Target, a PBECR2 nuclease fold domain-containing protein from Clostridium: MGKTSEYMKIGTLTKEIATLKNFKYPGKVYAAPGVLKHIQKHKDKFSKTISNNLLSTMENILNDPDYVGCAPDKEGTSLELIKRIGDNMLLAIQFDTIDNYIYVASLYPITEAKLDNRLNSKRIVKV

Starting design, a 79-residue minibinder: MNYEEVLEDLEEIFNAWENGDEERFEELAREFYEKYAEDIDLKELREAAEELAKEEKGSESDGIMLMAEDVVEIFEEEQ

This is the structural model for those sequences.
Amino acid sequence: MGKTSEYMKIGTLTKEIATLKNFKYPGKVYAAPGVLKHIQKHKDKFSKTISNNLLSTMENILNDPDYVGCAPDKEGTSLELIKRIGDNMLLAIQFDTIDNYIYVASLYPITEAKLDNRLNSKRIVKV
Amino acid sequence: MNYEEVLEDLEEIFNAWENGDEERFEELAREFYEKYAEDIDLKELREAAEELAKEEKGSESDGIMLMAEDVVEIFEEEQ
């Protein structure tokens, strides 16, 4: 059985979005149960609407981000997808080269100052 | 204190955590606290988790560090 058989599929990363920051692996995106529990446990960082709808929020960020970026040391295997949903919510995804799937690494809000800095440094681009 | 035993216990906690077995995770994490809290501080706990994560690749390495944050919270709660 593949590793993702018990993971939650949150959506599909399109090639169009992936290529904005040279992510090489468009396809299905999964979250391990423990990652979901961890995110839910720290929901006080989010608005109530986001907290009550975490899976659909992640899917919406994945399908329709406002910005796409990548950490400088992880080019080709990671993406940072950002959508303004009240807060600027960042969904971090990464490709697991051992088991060949895309996984959710984290979900968290970023400040306007941090967003502006990443735009100015070209770490992120507007979609 | 046996450092290899610490890593083995953390790996058992991670397996429960990754599978979303919250009751088992909390049970194991509190047992870990009772067993080791007089011997390791939070910095040493994070270092042990980093060592365990370094042995893994891909999503498990990232997951171990998230699990470690949750174990640190239990240590802080119990103090």
């Amino acid at each position: 059985m593949g590793k993702t058989s018990e993971y939650m599929k949150i959506g599909t990363l399109t090639k169009e979005i992936a290529t904005l920051k040279n992510f090489k692996y468009p396809g299905k995106v999964y979250a391990a149960p423990g990652v979901l529990k961890h995110i839910q446990k720290h929901k006080d960082k989010f608005s109530k609407t986001i907290s009550n709808n975490l899976l659909s929020t992640m899917e919406n960020i994945l399908n329709d981000p406002d910005y796409v970026g990548c950490a400088p040391d992880k080019e080709g295997t990671s993406l940072e997808l950002i959508k303004r949903i009240g807060d600027n919510m960042l969904l971090a995804i990464q490709f697991d080269t051992i088991d060949n799937y895309i996984y959710v690494a984290s979900l968290y809000p970023i400040t306007e100052a941090k967003l502006d800095n990443r735009l100015n440094s070209k770490r992120i681009v507007k979609v | 204190m046996n450092y290899e035993e610490v890593l083995e216990d953390l790996e058992e906690i991670f397996n429960a955590w990754e599978n979303g077995d919250e009751e088992r995770f909390e049970e194991l994490a509190r047992e870990f606290y009772e067993k080791y809290a007089e011997d390791i501080d939070l910095k040493e706990l994070r270092e042990a988790a980093e060592e365990l994560a370094k042995e893994e690749k891909g999503s498990e390495s990232d997951g171990i560090m998230l699990m470690a944050e949750d174990v640190v919270e239990i240590f802080e709660e119990e103090q």

The target's site combines a helical stretch from Pro33 to His42, strand residues including Asp96, Tyr101 and Tyr103, and loop residues such as Lys3, Tyr7 and Ile98. The binder meets it mainly through Trp17 and Glu18 in helix 1 and a face of helix 4 running from Ser59 to Glu73. All structures and outcomes here are computed, so every statement about binding is a prediction, not a measurement.

## Mutant 1: E60D and D70E

The E60D and D70E replacements bring a predicted loss of affinity. In the starting design, the binder's Glu60 forms a salt bridge with target Lys3, and its Asp70 hydrogen-bonds to target His38. Both replacements keep the charge but alter its reach, which may matter for these helix 4 contacts. The mutant has no reliable docked model, so the cause stays open.

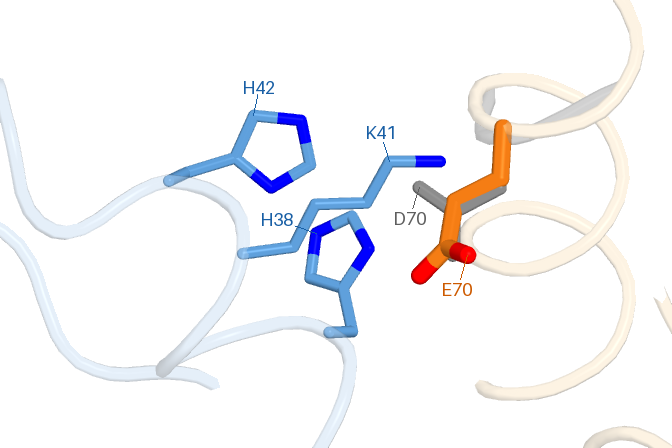
D70E, overlaid on the earlier pose near His38, Lys41 and His42, with the old side chain gray, the new one orange and target residues blue. Only one of the repeated predictions is pictured each time, with dashes for its possible hydrogen bonds; the description keeps to bonds found in a majority of the models.

## Mutant 2: S59A and D62N

Against the target, S59A with D62N makes for a better predicted binder. In helix 4, Ala59 gives up serine's side-chain hydrogen bonds to target Asp96 and Tyr101, keeping the backbone bond to Asp96 and the packing on Tyr103. Asn62 still rests on Tyr103, but trades its hydrogen bond there for one to the backbone of target Ala105, against which it also packs. A neutral amide may suit this strand better than a carboxylate, though neither replacement is tested alone. Binder Glu22 also gains a salt bridge to target Lys41. This mutant becomes the running best.

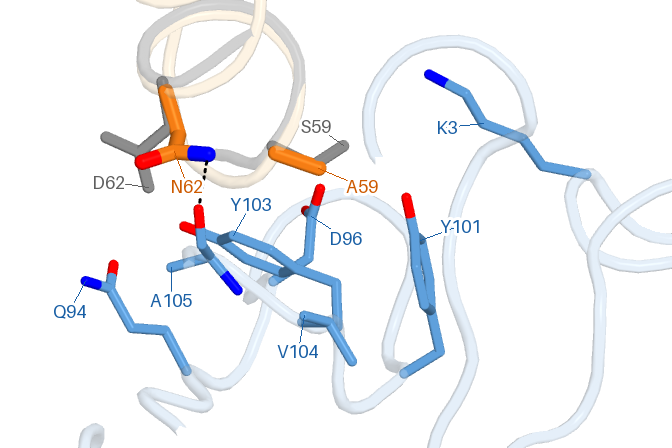
S59A and D62N beside target Asp96, Tyr101, Tyr103 and Ala105.

## Mutant 3: E18W and E22M

On this prediction, E18W and E22M would make binding much stronger. Trp18 preserves glutamate's hydrogen bond to target Tyr7 and its backbone bond to Gly34, while adding packing on Tyr7 and Ala32. Met22, in helix 2, still lies against target Lys37 but cannot pair with Lys41, which now bridges to binder Glu73. Extra nonpolar contact from the indole is a plausible explanation, although the credit belongs to the pair. Both are carried forward in the new running best.

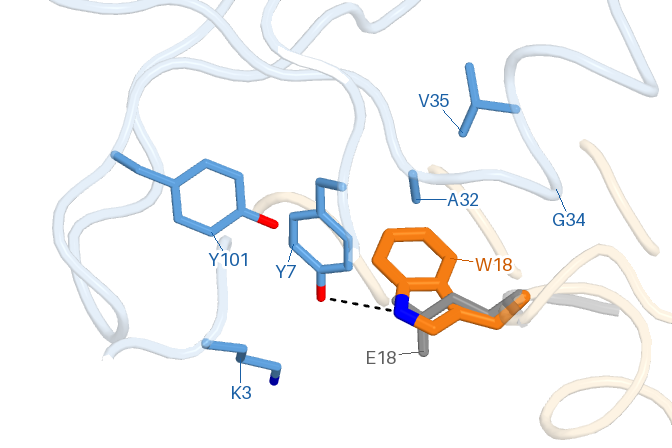
E18W with target Tyr7, Ala32, Gly34 and Val35.

## Mutant 4: E11L and F75Y

Assuming the binder acquires E11L and F75Y, the modeled complex will be far less stable. Neither Glu11 in helix 1 nor Phe75 in helix 4 has a consistent target contact, and the mutant cannot be placed with confidence. The contacts do not explain the loss; a disturbed binder fold is one possibility.

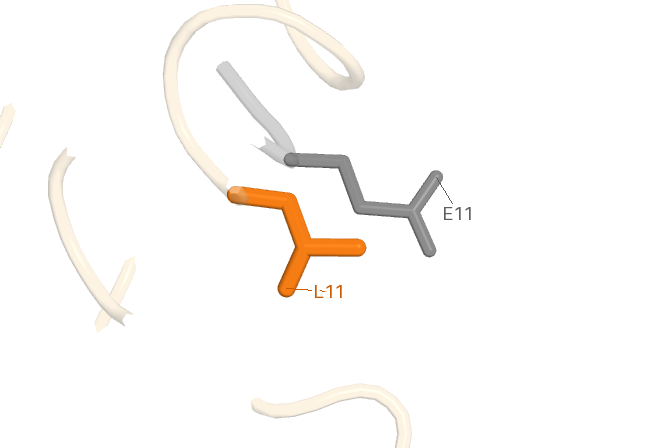
E11L overlaid on the earlier pose, with no target residue close enough to draw.

## Mutant 5: N19D and E60T

N19D with E60T is expected to leave binding about as it is. Binder Asn19 only grazes target Pro33, and Asp19 brings a negative charge near target Glu6. Thr60 drops the Lys3 salt bridge, and binder Asp70 loses one to Lys41. These charge pairings appear to matter little, and the running best stands.

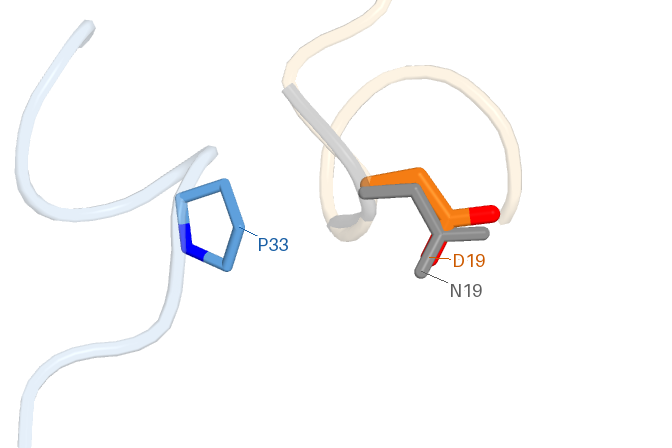
N19D beside target Pro33.

## Mutant 6: E27K and E56Y

In the E27K and E56Y mutant, predicted recognition of the target roughly equals that of the running best. Position 27 in helix 2 and position 56 in a loop make no lasting target contact before or after, which probably explains why a reversed charge and a new ring pass unnoticed. Neither is kept.

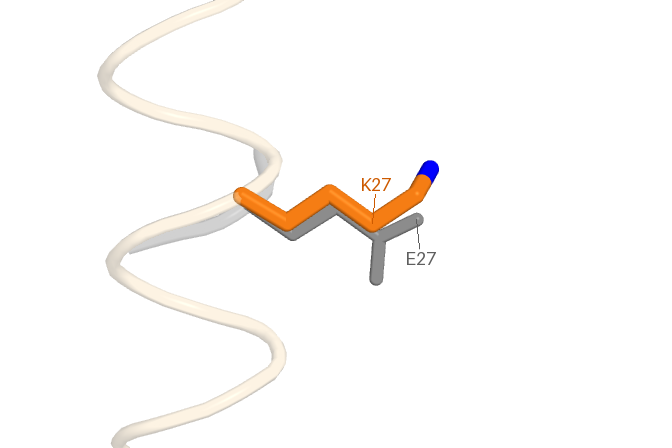
E27K, with no target residue close enough to draw.

## Mutant 7: A59T and N62D

A59T and N62D together give a large drop in predicted affinity. Thr59 restores hydroxyl bonding to target Asp96 and Tyr101 and adds packing on Tyr101. Asp62 hydrogen-bonds to Tyr103 but loses asparagine's packing and its bond to the Ala105 backbone. This roughly reverses mutant 2 and suggests that added hydrogen bonds need not repay the cost of taking polar groups out of water. The running best keeps Ala59 and Asn62.

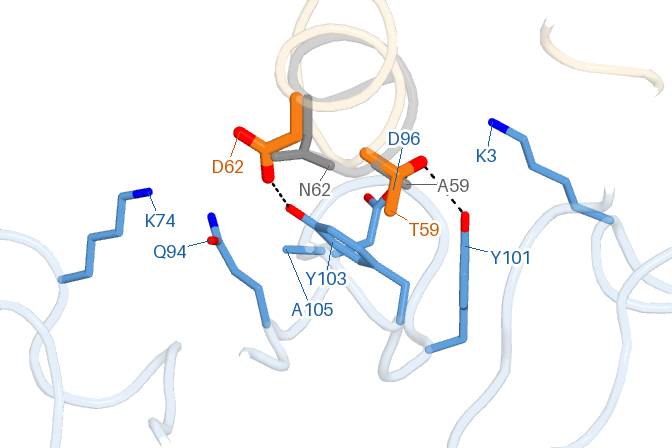
A59T and N62D beside target Asp96, Tyr101, Tyr103 and Ala105.

## Mutant 8: G58I and E69M

G58I with E69M makes for a much worse binder in the model. Gly58, in the loop before helix 4, hydrogen-bonds through its backbone to target Tyr103, while Glu69 lies against target His38. A branched side chain could crowd the loop or restrict its shape, but with no dependable pose, either replacement could be responsible.

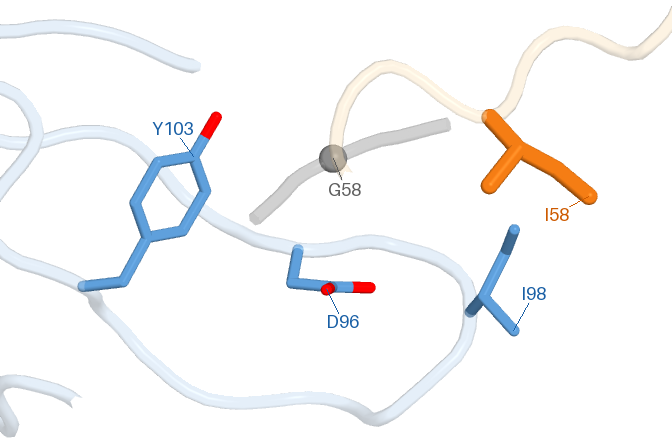
G58I overlaid on the earlier pose near target Asp96, Ile98 and Tyr103.

## Mutant 9: E56Y and E60L

On this prediction, E56Y and E60L would make binding hardly any different. Tyr56 again finds no partner, and Leu60 gives up the salt bridge to target Lys3 without forming another contact. As with Thr60, the bridge looks dispensable, perhaps because water competes for it. The running best is unchanged.

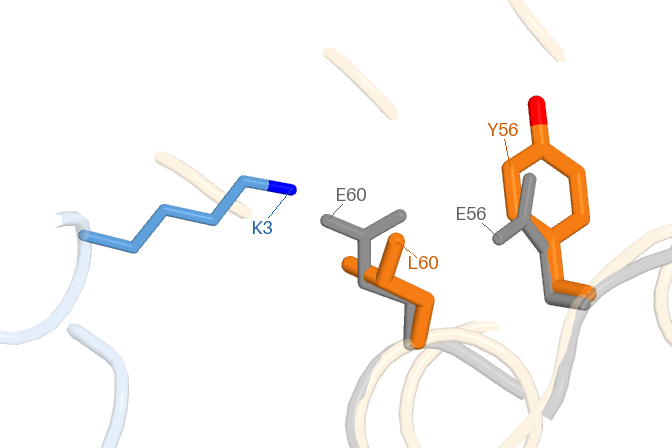
E60L and E56Y, with target Lys3.

## Mutant 10: Y3M and E55R

If the binder acquires Y3M and E55R, the complex is predicted to be about as stable as before. These positions, in helices 1 and 3, do not engage the target with either the old or the new side chains. Neither replacement is carried forward.

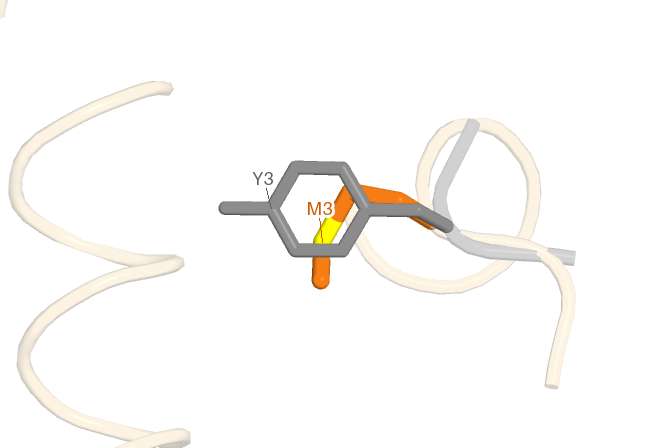
Y3M, with no target residue near enough to show.

## Mutant 11: D70K and E73F

D70K with E73F is expected to weaken binding sharply. In the running best, both helix 4 acids form salt bridges with target Lys41, while Asp70 hydrogen-bonds to His38 and Glu73 to His42. Lysine would bring a positive charge to this basic patch, and phenylalanine cannot make those polar bonds. That mismatch is a likely cause, though no trustworthy pose emerges to confirm it.

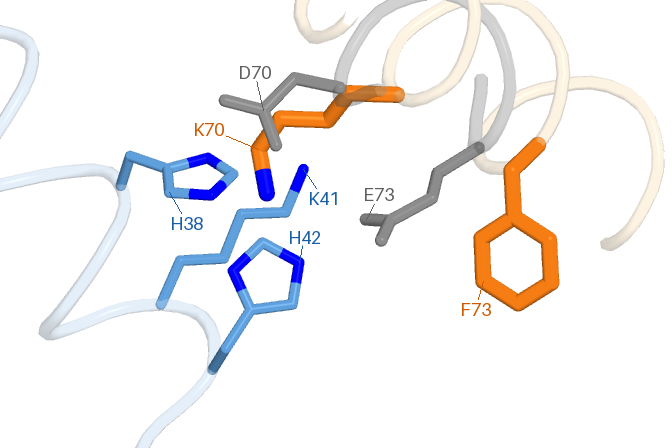
D70K and E73F overlaid on the earlier pose beside target His38, Lys41 and His42.

## Mutant 12: Y3M and L42P

In the Y3M and L42P mutant, modeled recognition is about level with the running best. Neither binder position holds a target contact, before or after. Elsewhere, the Gly58 bond to target Tyr103 and the Glu69 packing on His38 lapse without evident cost. Proline could still strain helix 3, and the pair is not kept.

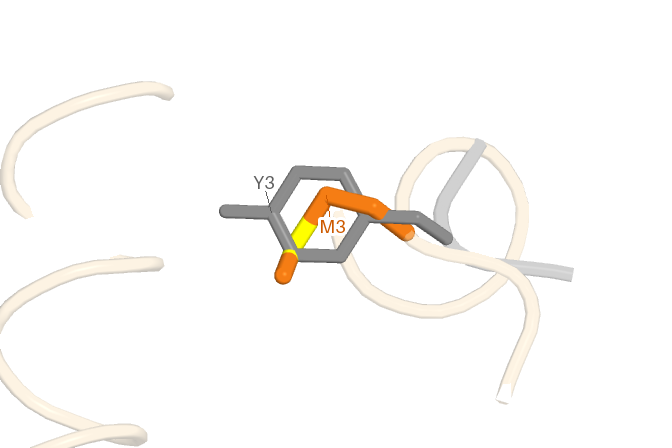
Y3M, with no target residue within drawing range.

## Mutant 13: E56Y and K57G

E56Y and K57G leave predicted affinity near parity. Binder Lys57 packs against target Ile98, whereas Gly57 only brushes it, and Tyr56 remains unengaged. Binder Glu60 now lies near the like-charged target Asp99, and Glu69 leaves His38. The loop's packing on Ile98 seems to contribute little, and the running best stays.

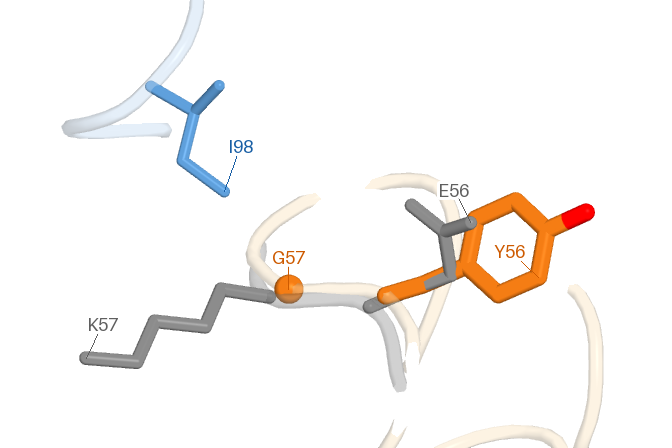
K57G and E56Y, with target Ile98.

## Mutant 14: N19Q and A59K

Against the target, N19Q with A59K makes for a far poorer predicted binder. Gln19 only skims the target around Tyr7 and Pro33. Lys59 loses alanine's contacts with Asp96 and Tyr103, lying instead against Ile98 and near the positive Lys3. Binder residues 57, 58 and 62 also lose contacts, despite gains by Trp18 and Gly20. The long lysine may dislodge the start of helix 4, so this pair is set aside.

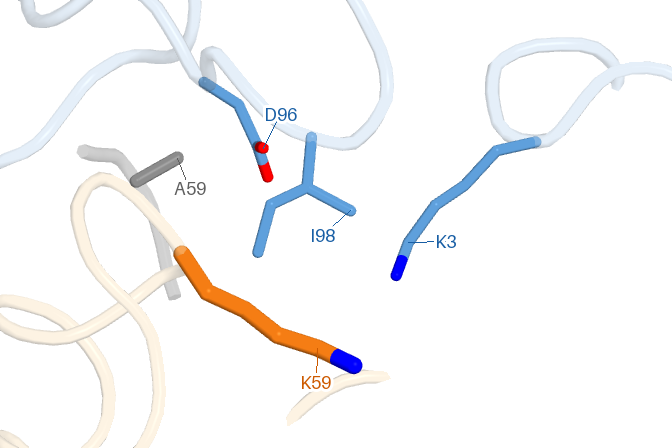
A59K near target Lys3, Asp96 and Ile98, with the old binder overlaid on the new pose.

## Mutant 15: W17Y and K57R

On this prediction, W17Y and K57R would make binding much weaker. Trp17 covers target Gly34, Val35 and His38, while Tyr17 offers only a hydrogen bond to His38. Arg57 keeps the Ile98 packing, so losing the broad indole is the likelier cause. The shifted interface also brings binder Glu60 near target Asp96 and Asp99 and breaks the Gly58 bond to Tyr103. The running best is retained.

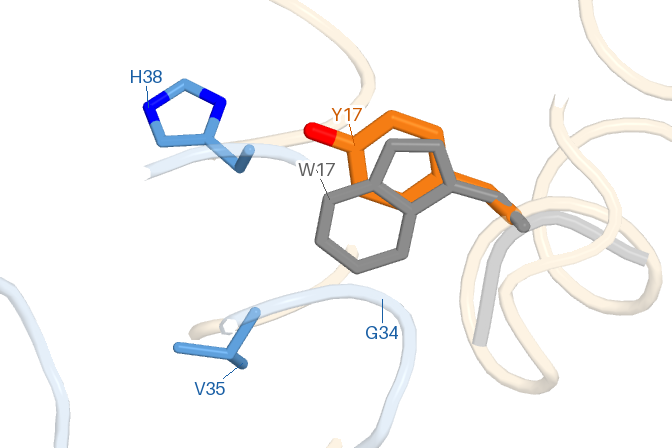
W17Y against target Gly34, Val35 and His38.

## Mutant 16: N62G and L66F

With N62G and L66F in the binder, the modeled complex becomes far less stable. Gly62 loses asparagine's contacts with target Tyr103 and Ala105, and glycine may also loosen helix 4. Phe66 keeps leucine's packing on His38 but not on Val35, and the Gly58 bond disappears. Either replacement could account for the decline, and neither is kept.

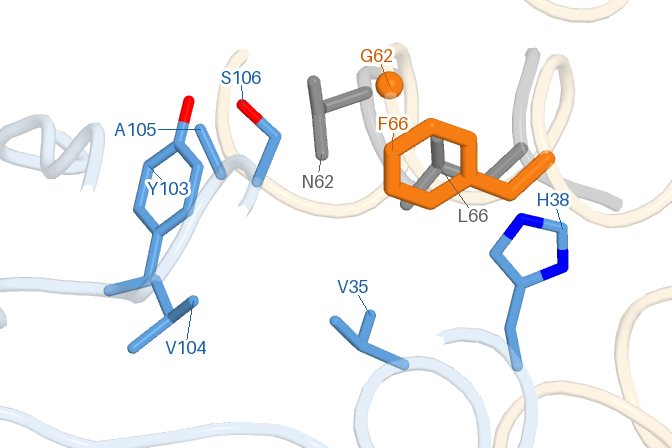
L66F and N62G with target Val35, His38, Tyr103 and Ala105.

## The resulting design

The best design overall is mutant 3, carrying E18W, E22M, S59A and D62N. Its interface is modeled with confidence, and it is predicted to bind far better than the starting design.

Final sequence: MNYEEVLEDLEEIFNAWWNGDMERFEELAREFYEKYAEDIDLKELREAAEELAKEEKGAESNGIMLMAEDVVEIFEEEQ

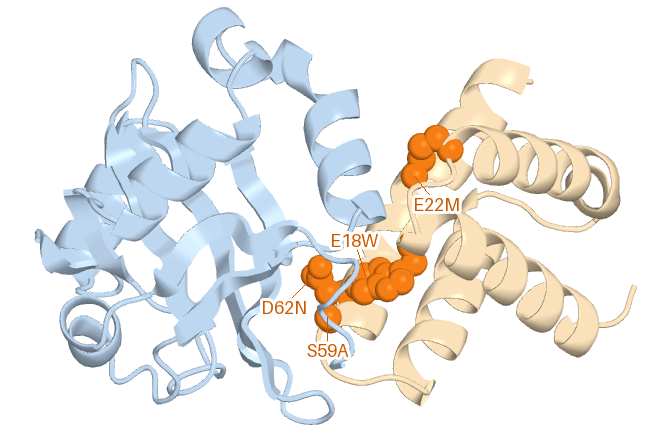
The final complex, with the target pale blue, the binder pale orange and side chains that differ from the start as orange spheres.

The predictions favor broad aromatic packing from helix 1: binder Trp17 over target Gly34, Val35 and His38, and Trp18 against Tyr7 and Ala32, with Met22 nearby on Lys37. In helix 4, they favor a small alanine at 59 against target Tyr103, a neutral amide at 62 reaching the Ala105 backbone, leucine at 66 on Val35 and His38, and acids at 70 and 73 facing His38, Lys41 and His42. Because replacements came in pairs, these individual preferences are inferences.

The same predictions argue against larger or polar residues at binder position 59, aspartate or glycine at 62, tyrosine at 17, phenylalanine at 66 and removal of both acids at 70 and 73. The G58I/E69M and E11L/F75Y pairs also warrant caution. Positions 3, 27, 55 and 56 tolerate the replacements tried, as does 60 with threonine or leucine, but offer no predicted gain.